The target was a STAS/SEC14 domain-containing protein from Pontibacter.

Target sequence: MVIFETPCVEISYVFQVSCLFIKWLSKPDTASFIEAHGAALQFSIDNPVVRSYCTDLTSIGSLTREQESWLSLEYYQKSYNKLKKDFFVAVIFSEEHFKAVVTNYQIPSALSPHPYVYFNYFTDQQEALHWLESIEKGQDLAFLSTVS

Starting minibinder sequence: GIRYLSIDPFEVAGLKVLSVEIVVEPEPDEVVYVEVTVRFRDEEGEEHQFTMESDIKEEDAEDESVKIMVKRKVTRMLPILSRYLRKMYARERQ

All structures, and the effect of every sequence change, were predicted by computer rather than measured.

The first trial made the replacements p.Met52Leu + p.Lys73Tyr, and the binder was predicted to bind far better than the starting design. On the binder's fifth strand, Met52 had only grazed target Ile107, whereas leucine rested against target Ser109 and Leu111. On the binder's helix, Tyr73 gave up lysine's hydrogen bonds to target Ser109, Ala110 and Tyr121 but packed in the same area. Better nonpolar packing may explain the gain, though neither replacement was tested alone. This variant became the reference, the design to build on and beat.

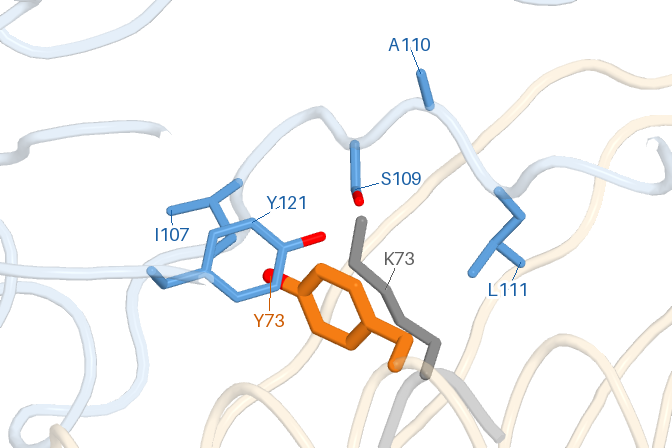
The p.Lys73Tyr replacement, with the old side chain gray, the new one orange, and target residues including Ser109, Leu111 and Tyr121 blue. In every panel, a dashed line is a polar contact in that particular model; a bond that most other predictions lack is treated as absent in the text.

With p.Arg76Ala + p.Pro79Arg on the binder's helix, predicted binding went down against the reference. Ala76 still touched target Tyr121 but could not supply arginine's hydrogen bond to the backbone of target Phe119. Position 79 had no steady partner before or after. Binder Glu53 also lost its backbone pairing with target Ile107 and Ser109, so the cost may have reached beyond the helix.

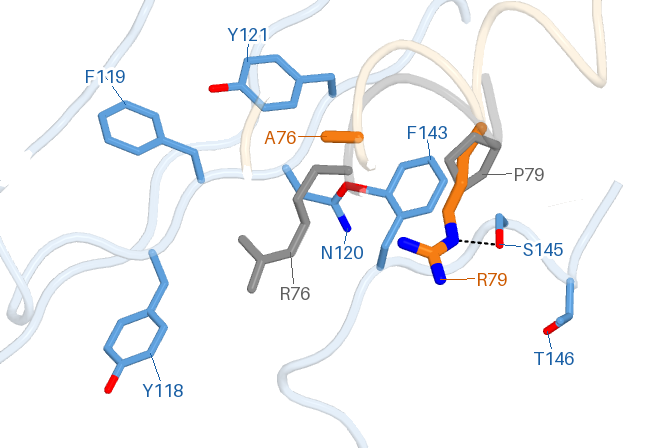
The p.Arg76Ala + p.Pro79Arg replacements near target Phe119, Tyr121 and Phe143.

The p.Tyr33Asp + p.Arg91Gln replacements reduced modelled affinity. On the binder's fourth strand, Asp33 formed a salt bridge with target Arg65, in place of tyrosine's packing there and its hydrogen bond to target Gln106. On the helix, neutral Gln91 lost the salt bridge to target Glu95. The new charge pair apparently did not cover these losses.

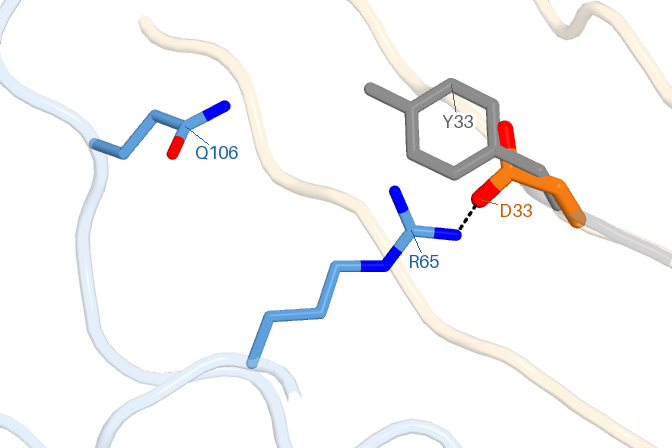
The p.Tyr33Asp replacement beside target Arg65 and Gln106.

Under p.His48Tyr + p.Asp55His + p.Met77Lys + p.Arg91Leu, predicted recognition of the target deteriorated sharply. The binder could not be placed reliably, so only the old contacts offered clues. Binder Asp55 and Arg91 had formed salt bridges with target Arg65 and Glu95, respectively, Met77 had lain against target Phe98 and Tyr121, and His48 had brushed target Val102. Removing charge pairs while putting a charge on an aromatic patch was a plausible cause.

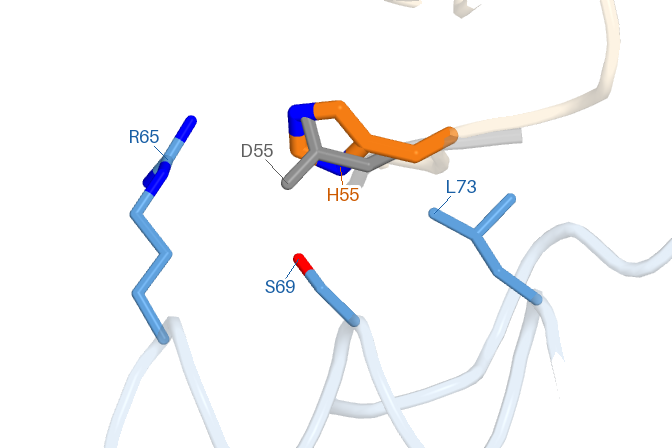
The p.Asp55His replacement with target Arg65, Ser69 and Leu73.

Next, p.Tyr73Lys + p.Ile80Gly appeared to improve computed binding. Back on the binder's helix, Lys73 again hydrogen-bonded to target Ser109, Tyr121 and the backbone of Ala110. Gly80 surrendered most of isoleucine's packing on target Phe98, Tyr121 and Phe122, while binder Arg72 gained contacts with target Ser112 and Pro115. The restored bonds, a helix freer to settle, or both may have helped. This variant became the reference.

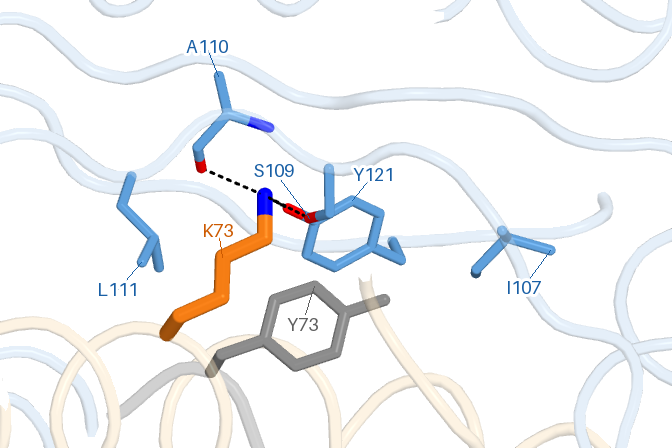
The p.Tyr73Lys replacement among target Ser109, Ala110, Leu111 and Tyr121.

The p.Pro79Arg variant was predicted to engage the target more strongly than the reference did. Proline had skimmed target Asn120, and arginine made only light contact with target Phe143, Thr146 and Val147. Nearby, however, binder Arg76 gained packing on target Phe119 and Tyr121. Proline lacks the backbone hydrogen that helices use for bonding, so removing it may have mattered more than any new touch. The replacement was kept.

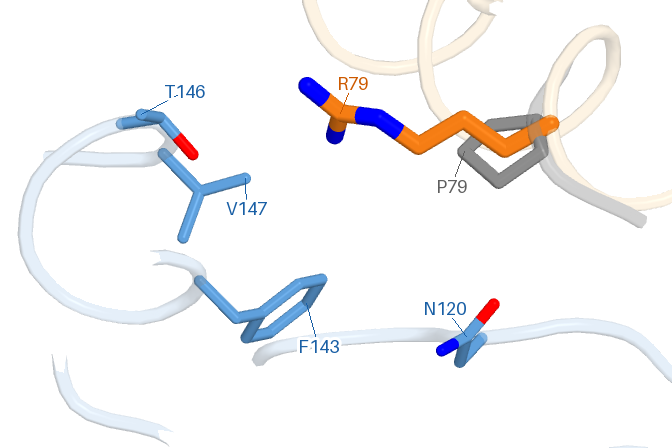
The p.Pro79Arg replacement near target Asn120, Phe143, Thr146 and Val147.

With p.Arg83Asp, the binder was expected to bind worse. From the helix, Arg83 had hydrogen-bonded to target Asn120 and the backbone of Tyr121, and leaned on target Phe122. The short aspartate lost all of this and put a negative charge close to target Glu127, probably adding repulsion.

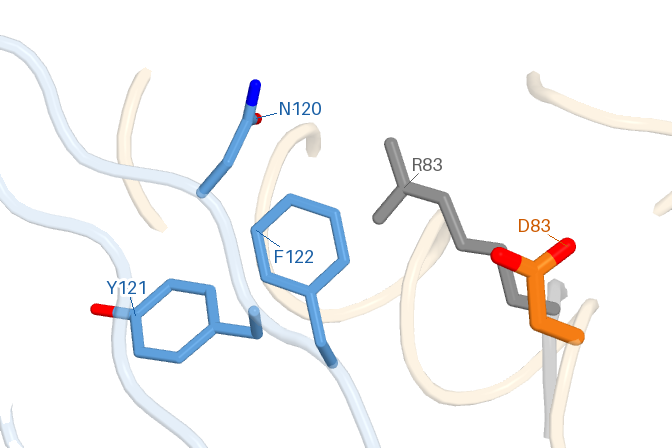
The p.Arg83Asp replacement beside target Asn120, Tyr121 and Phe122.

Putting p.Glu27Asp on the binder's third strand left predicted binding about flat. Either acid formed a salt bridge with target Arg65, so the shorter side chain changed little. The reference kept Glu27.

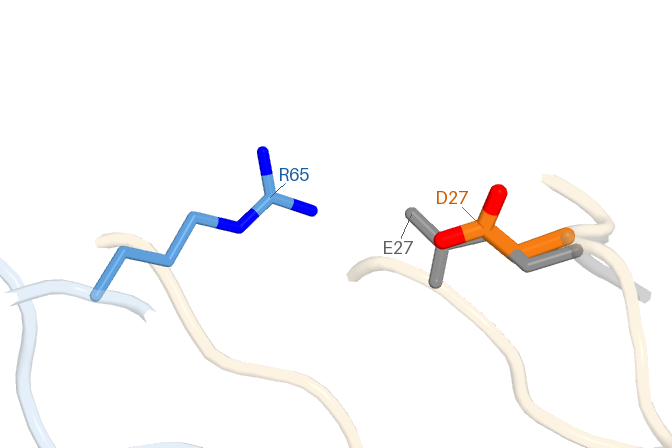
The p.Glu27Asp replacement with target Arg65.

The p.Arg76Lys replacement lowered computed affinity. Lysine preserved the charge at this helix position and still lay against target Phe119 and Tyr121, but lost arginine's hydrogen bond to the backbone of target Val117 and its packing on Tyr118. Positive charge alone seemed not to be what this site rewarded.

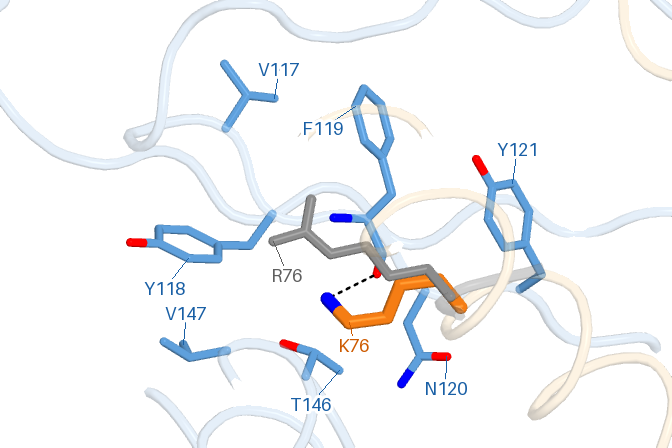
The p.Arg76Lys replacement near target Val117, Tyr118, Phe119 and Tyr121.

When p.Phe40Lys + p.Lys87Thr were made, modelled recognition fell steeply, and no dependable binding arrangement emerged. In the reference, Lys87 on the binder's helix hydrogen-bonded to target Thr123 and paired with target Glu127, a salt bridge threonine cannot make. Phe40, on the binder's fourth strand, hardly reached target Val102, so any harm from lysine there may have been to the binder's own fold.

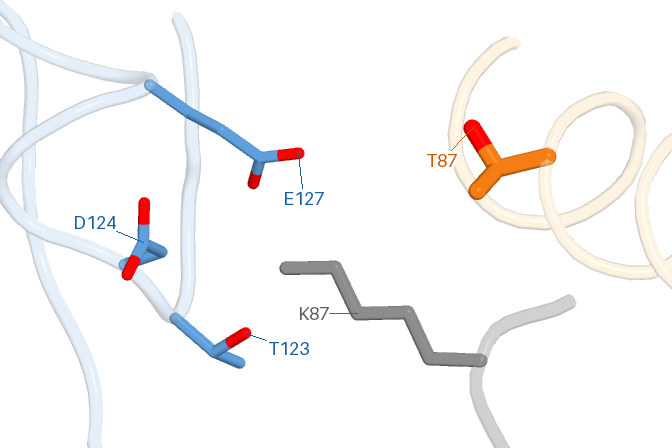
The p.Lys87Thr replacement, laid onto the earlier design's pose, with target Thr123, Asp124 and Glu127.

The pair p.Glu53Trp + p.Gly80Tyr appeared to impair predicted binding severely. On the binder's fifth strand, Glu53 had made a salt bridge with target Arg65, a hydrogen bond to Gln106 and backbone bonds with Ile107 and Ser109. Tryptophan offered only packing. Binder Tyr80 gained contacts around target Phe98 and Tyr121, but binder Arg76 lost its packing on target Phe119 and Tyr121. Extra bulk seemed a poor trade for strand pairing and the helix's earlier fit.

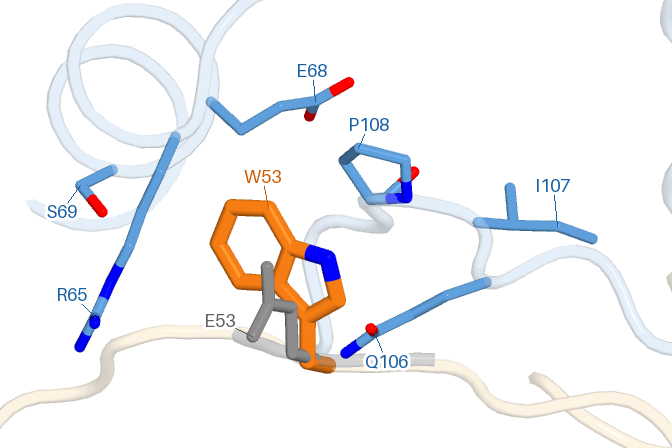
The p.Glu53Trp replacement among target Arg65, Glu68, Gln106 and Pro108.

The p.Asp29Asn + p.Met69Gln + p.Arg76Ala + p.Leu81Ile variant engaged the target more strongly than the reference in the prediction. Binder position 29, in a loop, had no lasting contact either way. On the helix, Gln69 added target Leu111 to methionine's contacts with Ser112 and Pro113, and Ile81 kept target Phe98 while exchanging Val101 for Val102. Binder Ala76 lost its hold on target Val117 and Tyr118 but still met Phe119 and Tyr121.

Ala76 had also been part of a losing pair, so its effect may have depended on its neighbors, or the other replacements may have outweighed it here. All four were carried forward.

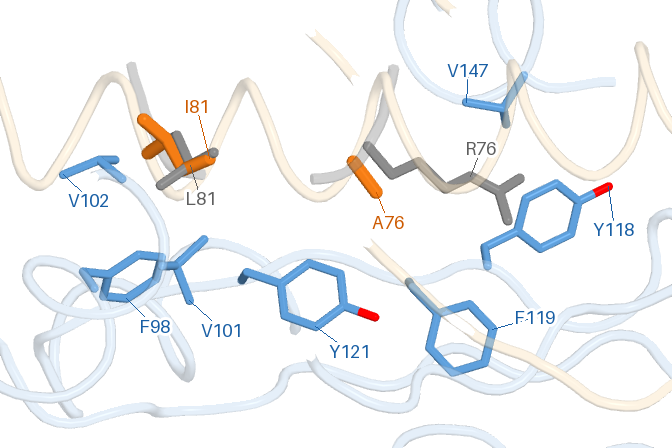
The p.Arg76Ala + p.Leu81Ile replacements near target Phe98, Val102, Phe119 and Tyr121.

With p.Glu27Ile + p.Gln49Met, the binder was predicted to bind about equally well. Binder Ile27 lost the salt bridge to target Arg65. On the fifth strand, Met49 lost a side-chain hydrogen bond to target Asn104 but retained the backbone bond and packing, and binder Thr51 picked up a hydrogen bond to the same residue. The lost contacts thus looked dispensable or replaceable. The reference stayed unchanged.

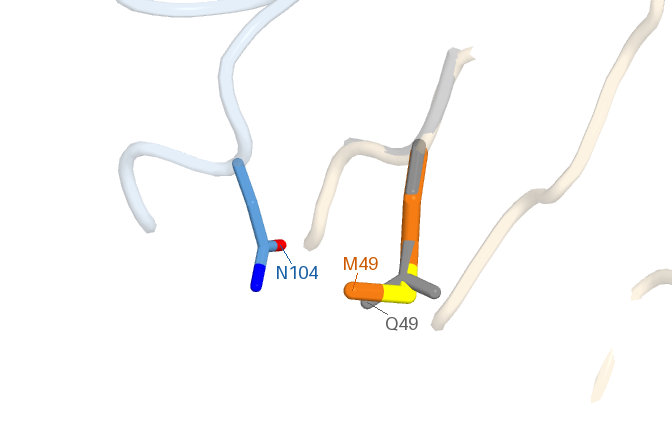
The p.Gln49Met replacement beside target Asn104.

Placing p.Arg72Tyr + p.Lys73Glu + p.Ile81Lys + p.Arg83Pro on the binder's helix sent computed binding far down, with no trustworthy placement on the target. Binder Arg72, Lys73 and Arg83 had donated hydrogen bonds to the target backbone at Ser112, Ala110 and Tyr121, respectively, while Ile81 had sat against target Phe98 and Val102. A reversed charge, a charge on a greasy patch or a mid-helix proline could each have contributed.

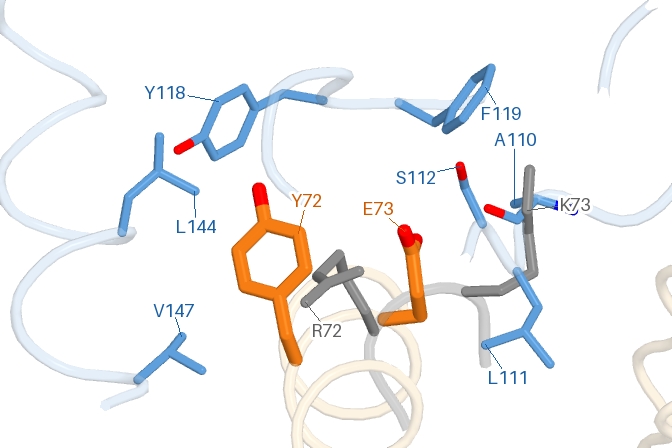
The p.Arg72Tyr + p.Lys73Glu replacements near target Ala110, Leu111, Ser112 and Phe119.

The p.Glu27Trp + p.Tyr33Asn + p.Ser54Tyr + p.Asp55Tyr replacements, all on binder strands, reduced predicted affinity. Positions 27 and 55 lost their salt bridges to target Arg65, although Tyr55 still hydrogen-bonded to it, and Asn33 let go of target Arg65 and Gln106. Binder Tyr54 touched target Pro113 instead of bonding to the backbone of Ser109 and Leu111 as serine had. Large rings apparently could not stand in for this polar network, and the set was dropped.

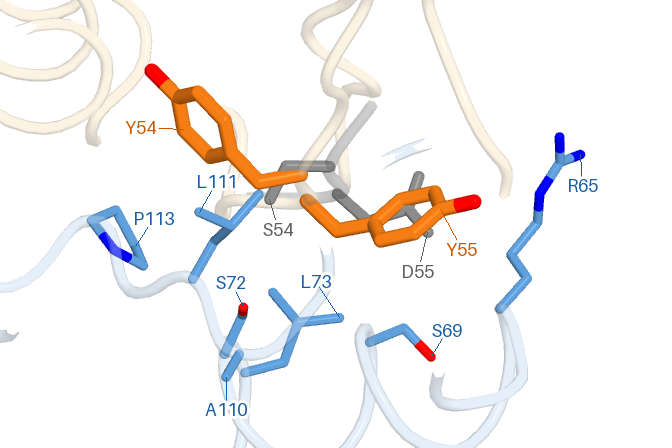
The p.Ser54Tyr + p.Asp55Tyr replacements with target Arg65, Ser69, Leu111 and Pro113.

Under p.Phe50Gly + p.Gly80Tyr, modelled recognition deteriorated greatly. On the binder's fifth strand, Gly50 lost phenylalanine's packing on target Val101 and only grazed Tyr105, while binder Glu53 lost its backbone bond with target Ile107. Flexible glycine may have loosened the strand. Binder Tyr80 again pressed on target Phe98 and Tyr121 within a much poorer variant, but its own share was never isolated.

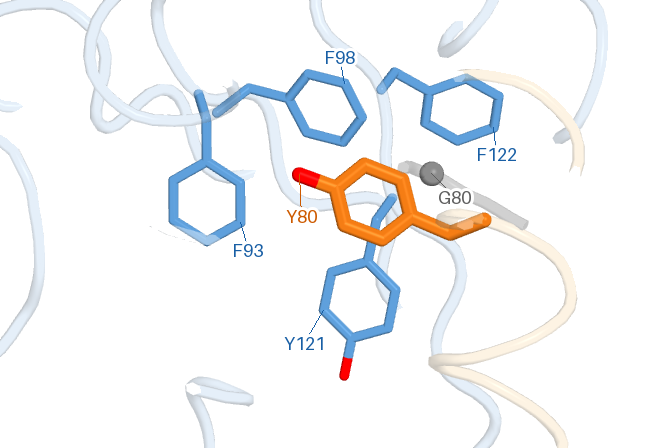
The p.Gly80Tyr replacement among target Phe93, Phe98, Tyr121 and Phe122.

The best design overall came from the twelfth trial and was predicted to bind far better than the start. It carried p.Asp29Asn + p.Met52Leu + p.Met69Gln + p.Arg76Ala + p.Pro79Arg + p.Ile80Gly + p.Leu81Ile, and its interface was modelled with confidence.

Final sequence: GIRYLSIDPFEVAGLKVLSVEIVVEPEPNEVVYVEVTVRFRDEEGEEHQFTLESDIKEEDAEDESVKIQVKRKVTAMLRGISRYLRKMYARERQ

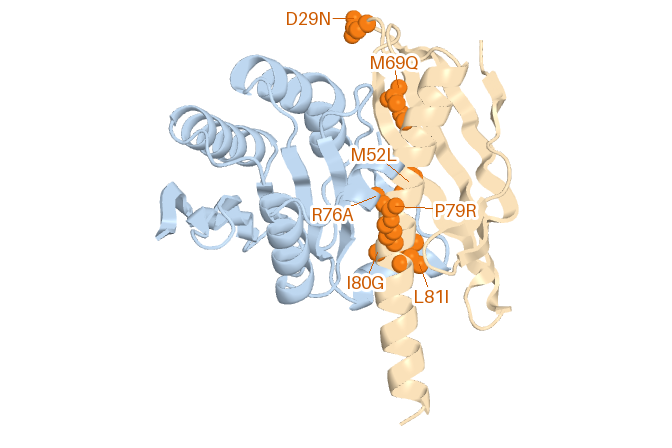
The whole final complex, with the target pale blue, the binder pale orange and side chains that differ from the start as orange spheres.

For this target, the predictions favored a binder that gripped with both a strand and a helix. The strand, binder positions 49 to 55, paired its backbone with target Asn104, Ile107 and Ser109. It did best with nonpolar Phe50 and Leu52, a small hydrogen-bonding Ser54, and acidic Glu53 and Asp55 near target Arg65. Binder positions 27 and 49 tolerated other side chains.

On the binder's helix, the favored pattern combined long hydrogen-bond donors at 72, 73 and 83, nonpolar side chains at 77 and 81 facing target Tyr121 and Phe98, and positive charges at 87 and 91 opposite target Glu127 and Glu95. Most of this rested on grouped replacements. The cleanest evidence favored arginine over proline at 79, over aspartate at 83 and over lysine at 76, although the best design had small residues at both 76 and 80. The predictions argued against prolines in the helix, charges on the target's nonpolar patch, and bulky rings at binder positions 53, 54 and 80.